# Mutations of a minibinder against TonB

A phenylalanine flanked by polar residues and a row of arginines marks a helical binding site on the energy transducer TonB from Gammaproteobacteria. Mutants of a 72-residue, three-helix minibinder to this site were each compared with the parent, meaning the best design up to that point. All structures and outcomes were computed predictions, and none was tested by experiment.

Target sequence: MQELIVILDTSIKVTLGAMIAGLSGYWLSGMRIKHNRAQQRLDHQRDLLEGIAQQAEQVHHVFMKYFELINEYMNATKNRYDWPQSRRSELYLVLDELVHSFNELTAAESKLLLLNEKPLYKSLRKFRSKVIFFRRHFYIDKKDLNEQEAQDIKREVSKLREQFFDALSHRYAEV

Starting binder sequence: GEEEEKIRQKVLGSDLLYVMFDTAADLLEEDPENAEAIKAAIVAIEEFKSQSPLLEEAEMFGEGFAEFVENL

In silico complex, binder last:
Amino acid sequence: MQELIVILDTSIKVTLGAMIAGLSGYWLSGMRIKHNRAQQRLDHQRDLLEGIAQQAEQVHHVFMKYFELINEYMNATKNRYDWPQSRRSELYLVLDELVHSFNELTAAESKLLLLNEKPLYKSLRKFRSKVIFFRRHFYIDKKDLNEQEAQDIKREVSKLREQFFDALSHRYAEV
Amino acid sequence: GEEEEKIRQKVLGSDLLYVMFDTAADLLEEDPENAEAIKAAIVAIEEFKSQSPLLEEAEMFGEGFAEFVENL
């Protein structure tokens, strides 16, 4: 585990260094060409925000599935029942779905940063960071999972989602 | 099993990518004089994500994001 993390970290740094060096010149040339097309993209700003909303909703949807499975696990443990292998397998499928949704969300976050949409980016990052926080701290076989703490985090995720969608819909009306 | 281990590796890869992405995003705010280079790094992280063997199903970077960058 430790050795794999070190290898991945080194590979990522070398890859980033090579990509930054090679792509910077290409992108600067491409960005000059893209300025000629920027006016054609005005109608697409609303489409981009709609896509970002869909990606955030997908993360929230999968988060709720994960939360419900963790809640089942905590209830089974509390009542001293063995949590069935079929439900454990379902958790792994939901984790796979969650990783997929995060990969789409990083694209949404990147778009917001590239468009200089800092308030929207920060709002989305707060939402996503709380979802990741829950995933990292609430998992099966962790001892002493606290049901009230889980519910508090779920409520905070819902609040951060609402805050993001309020900011998004305000921005959507301005575009 | 093998499927569960594959999913655990995807989770690990996703966590590592967010460390890189969040670092770049923080630098963009803290060092705006280098915004162009930092934005290039952000797009490179997304490109790496789409090609990473640890994120086998990370094909979502595809034409959509590349088209977006091309039309900035």

## I7→G and A66→K

Binder I7 rested against target Y92, L95 and D96, while A66 had no lasting target contact. The mutant was predicted to bind far less tightly than the parent. Neither new residue engaged the target, and binder R8 lost its hydrogen bond to Y92. Glycine probably removed useful packing and loosened helix 1, although its effect was not isolated.

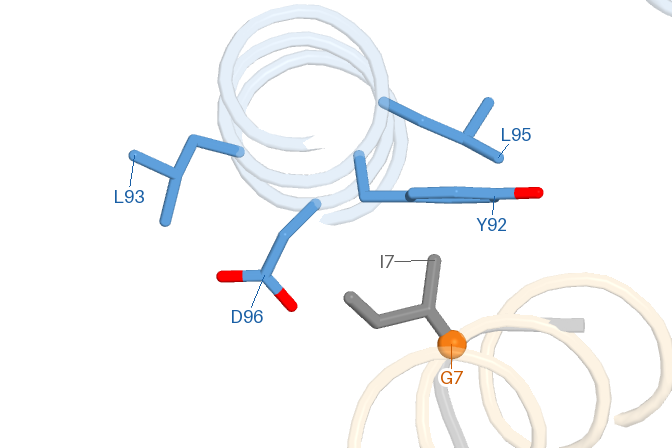
I7→G near target Y92, L95 and D96, with the old side chain gray, the new residue orange and target residues blue. In every panel, a dashed line is a polar contact in that particular model; the description keeps to bonds found in a majority of the models.

## I42→R and E70→R

Binder I42, in helix 2, lay against target S110 and L113, and E70, in helix 3, against K34. These mutations likely made a far looser binder. The mutant could not be placed reliably on the target, perhaps because a charge beside L113 was unfavorable.

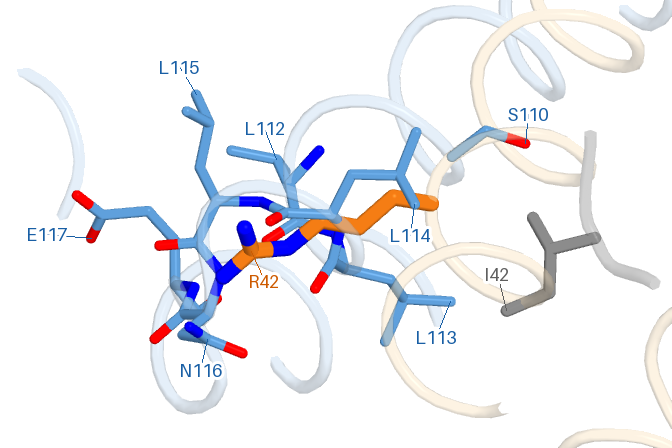
I42→R, overlaid on the parent's pose, near target S110, L113 and L114.

## I42→Y and F68→Y

Binder I42 touched target S110 and L113, and F68 touched L48, K111, L114 and L115. With both mutations, predicted binding dropped sharply. Neither tyrosine held a contact, and binder K39 and V43 left target L114. These leucine-rich surroundings may have poorly accommodated the added bulk or hydroxyl groups.

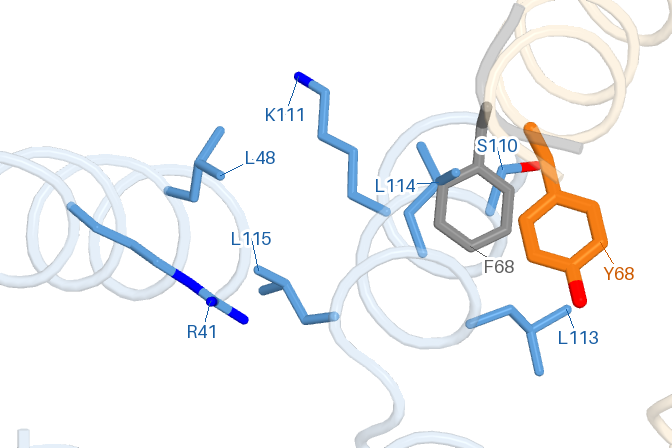
F68→Y near target L48, K111, L114 and L115.

## K49→N and V69→E

Binder K49 hydrogen-bonded to target T106 and the N103 backbone, while V69 grazed K34. Following mutation, the modelled complex was less stable. N49 retained N103 but lost T106, and E69 made no steady contact. Asparagine may have been too short to span both partners.

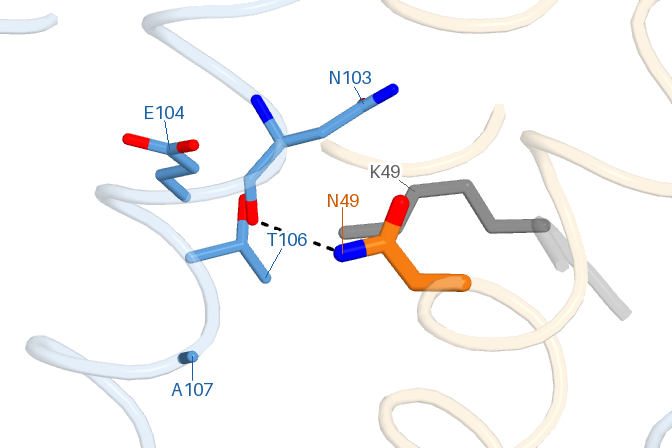
K49→N near target N103 and T106.

## E46→T and E57→K

Binder E46 hydrogen-bonded to target T106 and the A107 backbone, and E57 lay near the similarly charged target D96. Introducing both mutations was predicted to improve binding, and this mutant became the parent. T46 nestled against target T106, A107 and S110, binder Y18 gained hydrogen bonds to T106, and K57 had no stable partner. Closer fit, relief of charge repulsion or both could have contributed.

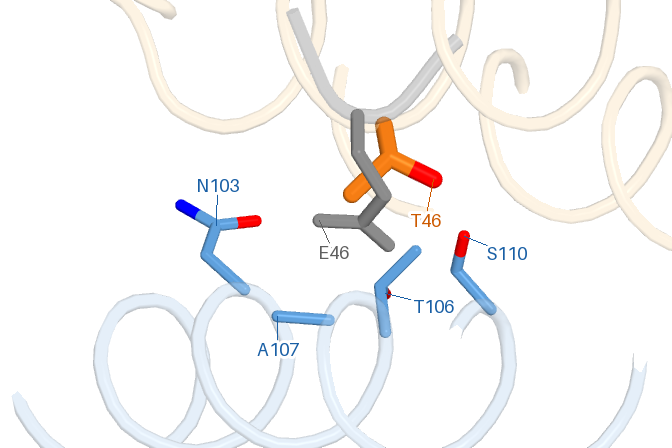
E46→T near target T106, A107 and S110.

## Y18→W and A25→F

In helix 1, binder Y18 sat among target F102, T106, E109, R128 and I132, hydrogen-bonding to F102, T106 and E109. Binder A25 touched target L113 and Y121. The mutant was expected to bind far less tightly than the parent. W18 kept the packing without the hydrogen bonds, F25 met target E109, Y121 and R125, and binder F21 left S110 and L113. Loss of the hydroxyl and crowding at position 25 were both plausible causes.

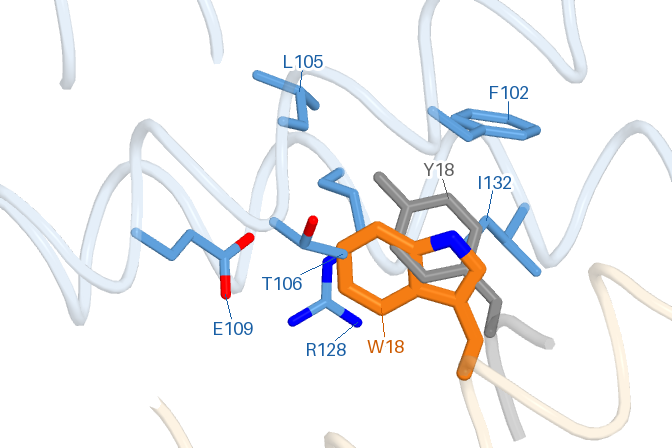
Y18→W near target F102, T106, E109, R128 and I132.

## T23→E

Binder T23 only brushed target I12. The mutation likely made binding neither tighter nor looser, and it was not retained. E23 merely skimmed target L16, consistent with a peripheral position.

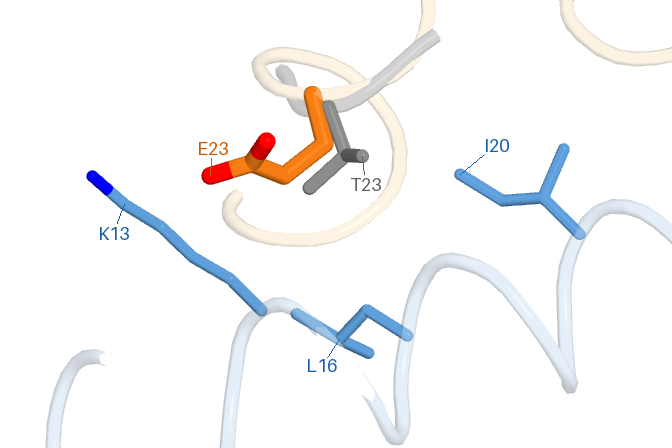
T23→E, with the parent overlaid on the mutant's pose, near target K13, L16 and I20.

## A25→Y

Binder A25 fitted against target L113 and Y121. With tyrosine there, computed binding fell steeply. Y25 contacted target Y121 and R125 but not L113, and binder Y18 lost its hydrogen bonds to T106. As with phenylalanine, a large ring apparently displaced the binder where a methyl group had fitted.

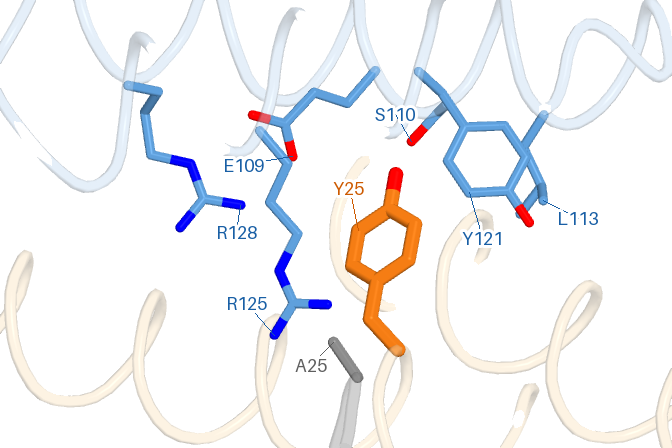
A25→Y near target L113, Y121 and R125.

## K49→R and M60→K

Binder K49 hydrogen-bonded to target N103 and T106, whereas M60 had no persistent contact. Following mutation, the modelled complex was more stable, and both changes were carried forward. R49 kept those partners and added packing and a backbone hydrogen bond at target F102, while K60 stayed unengaged. Arginine's broad guanidinium group offered a plausible explanation, but the mutations were not separated.

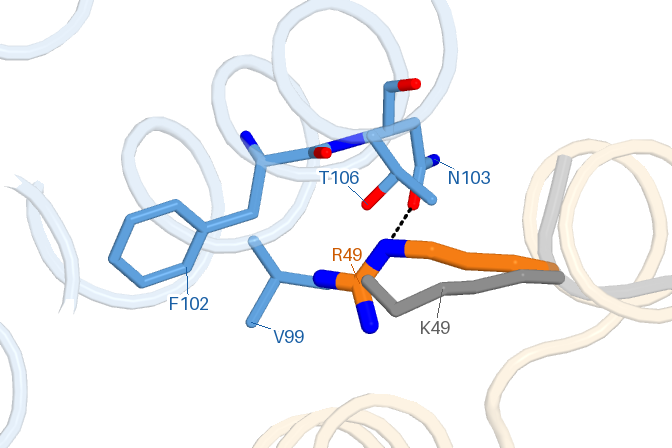
K49→R near target F102, N103 and T106.

## E36→L and A41→Y

Neither E36 nor A41, both in binder helix 2, steadily touched the target in the parent. Introducing the pair was predicted to weaken binding. The new residues also lacked contacts, and binder P53 left target V99 as the pose shifted. The contacts gave no clear explanation.

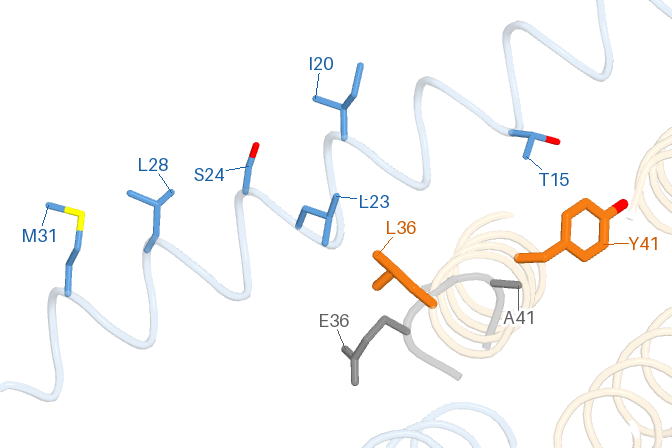
A41→Y and E36→L, shown with target I20, L23, S24 and L28.

## K10→Y and F21→I

Binder K10 formed a salt bridge with target D96, and F21 covered T106, E109, S110, L113 and Y121. The mutant was expected to bind about as well as the parent, which was kept. Y10 lay against target D96, V99 and H100 and hydrogen-bonded to H100, while I21 reached only T106. New hydrogen bonds, including some from binder K39 and T46, may have offset the lost packing.

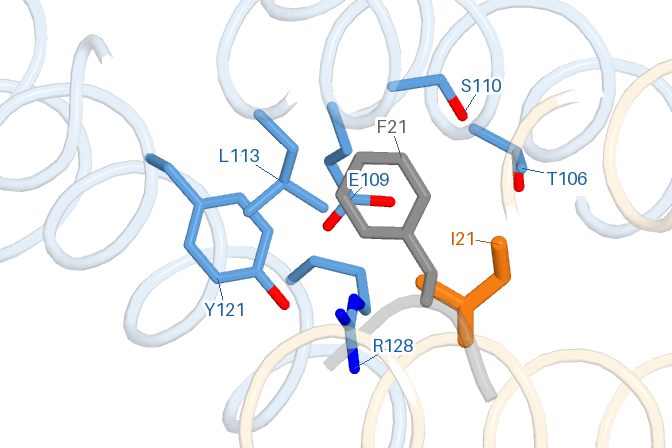
F21→I near target T106, E109, S110, L113 and Y121.

## R8→N and L28→M

Binder R8 hydrogen-bonded to target Y92, and L28 touched target L113. The mutations likely produced a much looser binder. No reliable binding arrangement emerged, so the cause could not be traced to either end of helix 1.

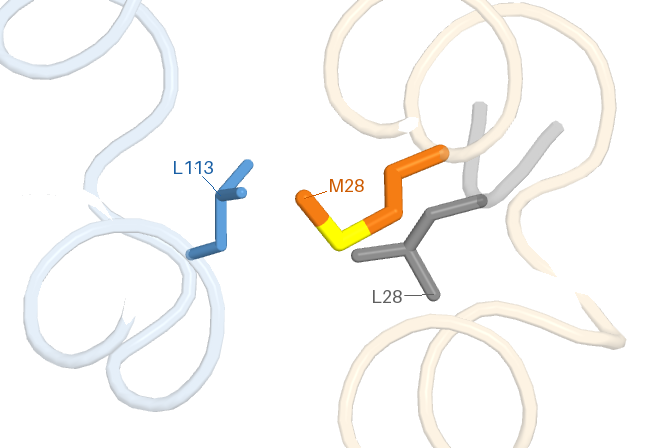
L28→M, overlaid on the parent's pose, near target L113.

## A41→Q

Binder A41 had no steady target contact in the parent. With glutamine there, predicted binding rose, and the mutant became the parent. Q41 made no lasting contact either, but the pose shifted, and binder S52 and the R49 backbone gained hydrogen bonds to target N103. The benefit was presumably indirect. Bulk alone seemed an unlikely reason, since the double mutant carrying tyrosine here had fared worse.

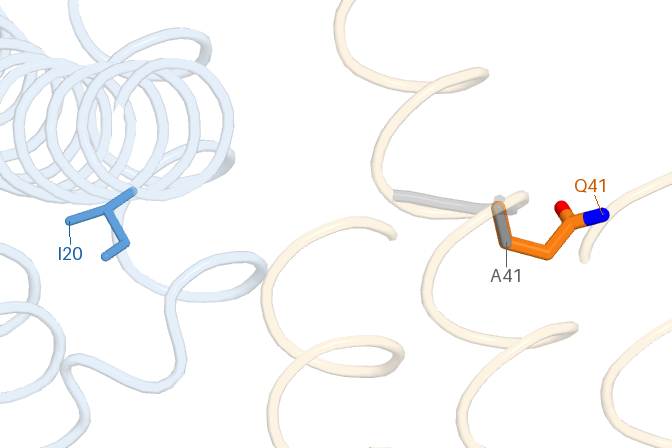
A41→Q, shown with target I20.

## K10→R and K39→R

Binder K10 paired with target D96, and K39 leaned on target L114. Following mutation, the modelled complex was about equally stable, so the parent stood. The arginines preserved both interactions, as their similar charge and reach would suggest, although binder R49 lost its hydrogen bond to target T106.

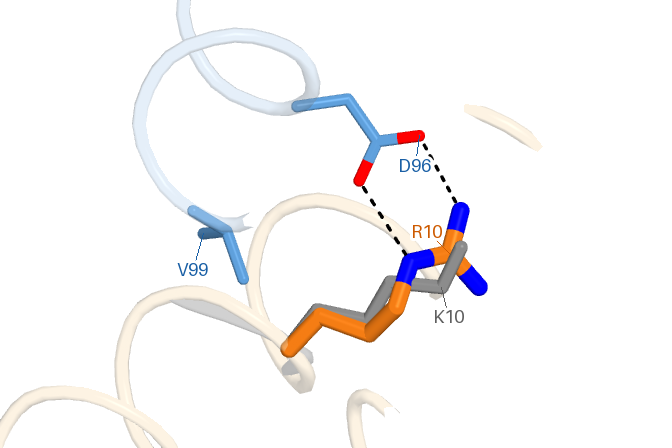
K10→R near target D96 and V99.

## K39→R

Binder K39, which touched target L114, was next mutated alone. Binding was predicted to stay about the same, and the parent was kept. R39 still touched L114, suggesting that either long side chain could supply the packing.

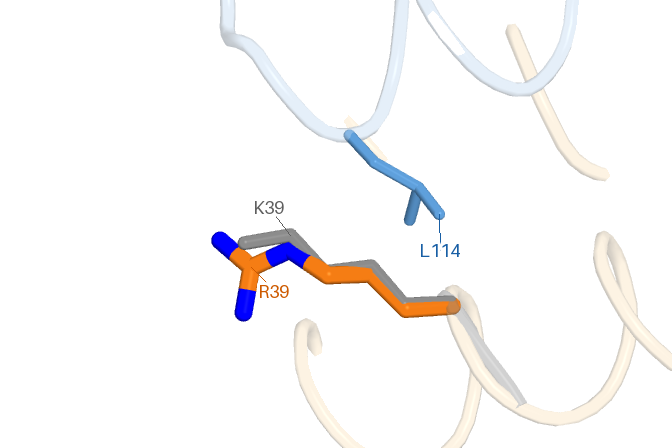
K39→R near target L114.

## E29→D

Binder E29 formed a salt bridge with target K122. The mutant was expected to bind about as tightly as the parent and was not adopted. D29 paired with both target K118 and K122, so negative charge may have mattered more than length.

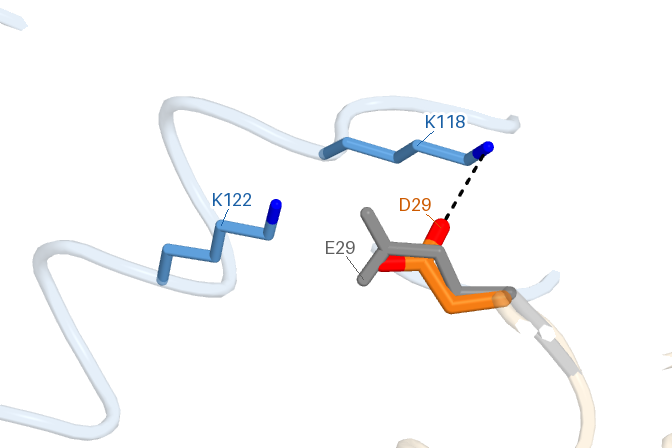
E29→D near target K118 and K122.

## D22→Y

Binder D22 formed salt bridges with target R125 and R128. Tyrosine likely made the binder far looser. Y22 touched R125 and hydrogen-bonded to target E109, but the salt bridges disappeared, as did the hydrogen bonds from binder Y18 to target T106. A bulky neutral ring probably could not replace a carboxylate beside these arginines.

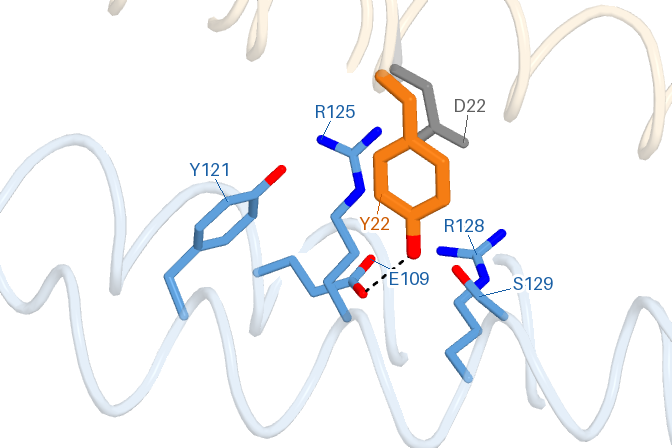
D22→Y, with the parent overlaid on the mutant's pose, near target E109, R125 and R128.

## The design carrying A41→Q, E46→T, K49→R, E57→K and M60→K

The best design overall combined these five mutations and was predicted to bind far more tightly than the starting binder, with a confidently modelled interface.

Final binder sequence: GEEEEKIRQKVLGSDLLYVMFDTAADLLEEDPENAEAIKAQIVAITEFRSQSPLLEKAEKFGEGFAEFVENL

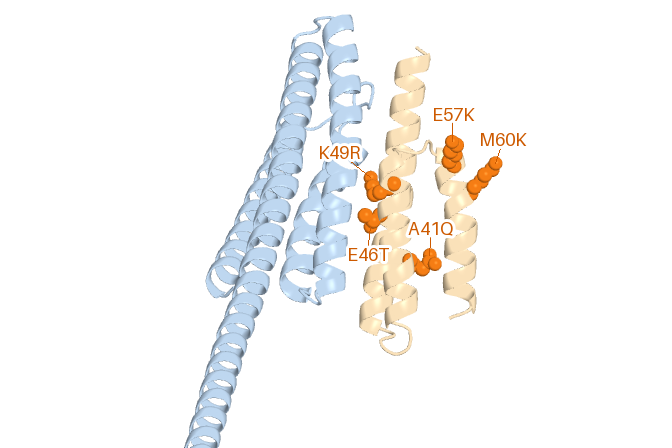
The final complex, with the target pale blue, the binder pale orange and side chains that differ from the start as orange spheres.

The predictions favored an interface carried mainly by binder helix 1. Hydrophobic I7 and V11 lay along target Y92, L95 and V99, and Y18 combined ring packing near target F102 with hydrogen bonds to T106 and E109. Acidic binder residues 15, 22, 26 and 29 complemented target K122, R125, R128, R135 and R136. Around target L113, the preferred binder kept a small alanine at 25 and aliphatic side chains at 28 and 42.

On helix 2, the models favored compact threonine at 46 and long, hydrogen-bonding arginine at 49, each assessed only alongside another mutation, together with glutamine at 41. Binder positions 10, 21, 23, 29 and 39 tolerated the substitutions tried. The clearest things to avoid were a large ring at 25 and tyrosine in place of the acid at 22. Paired mutations also argued, less directly, against glycine at 7, tryptophan at 18, arginine or tyrosine at 42, a short side chain at 49 and an acid near target D96.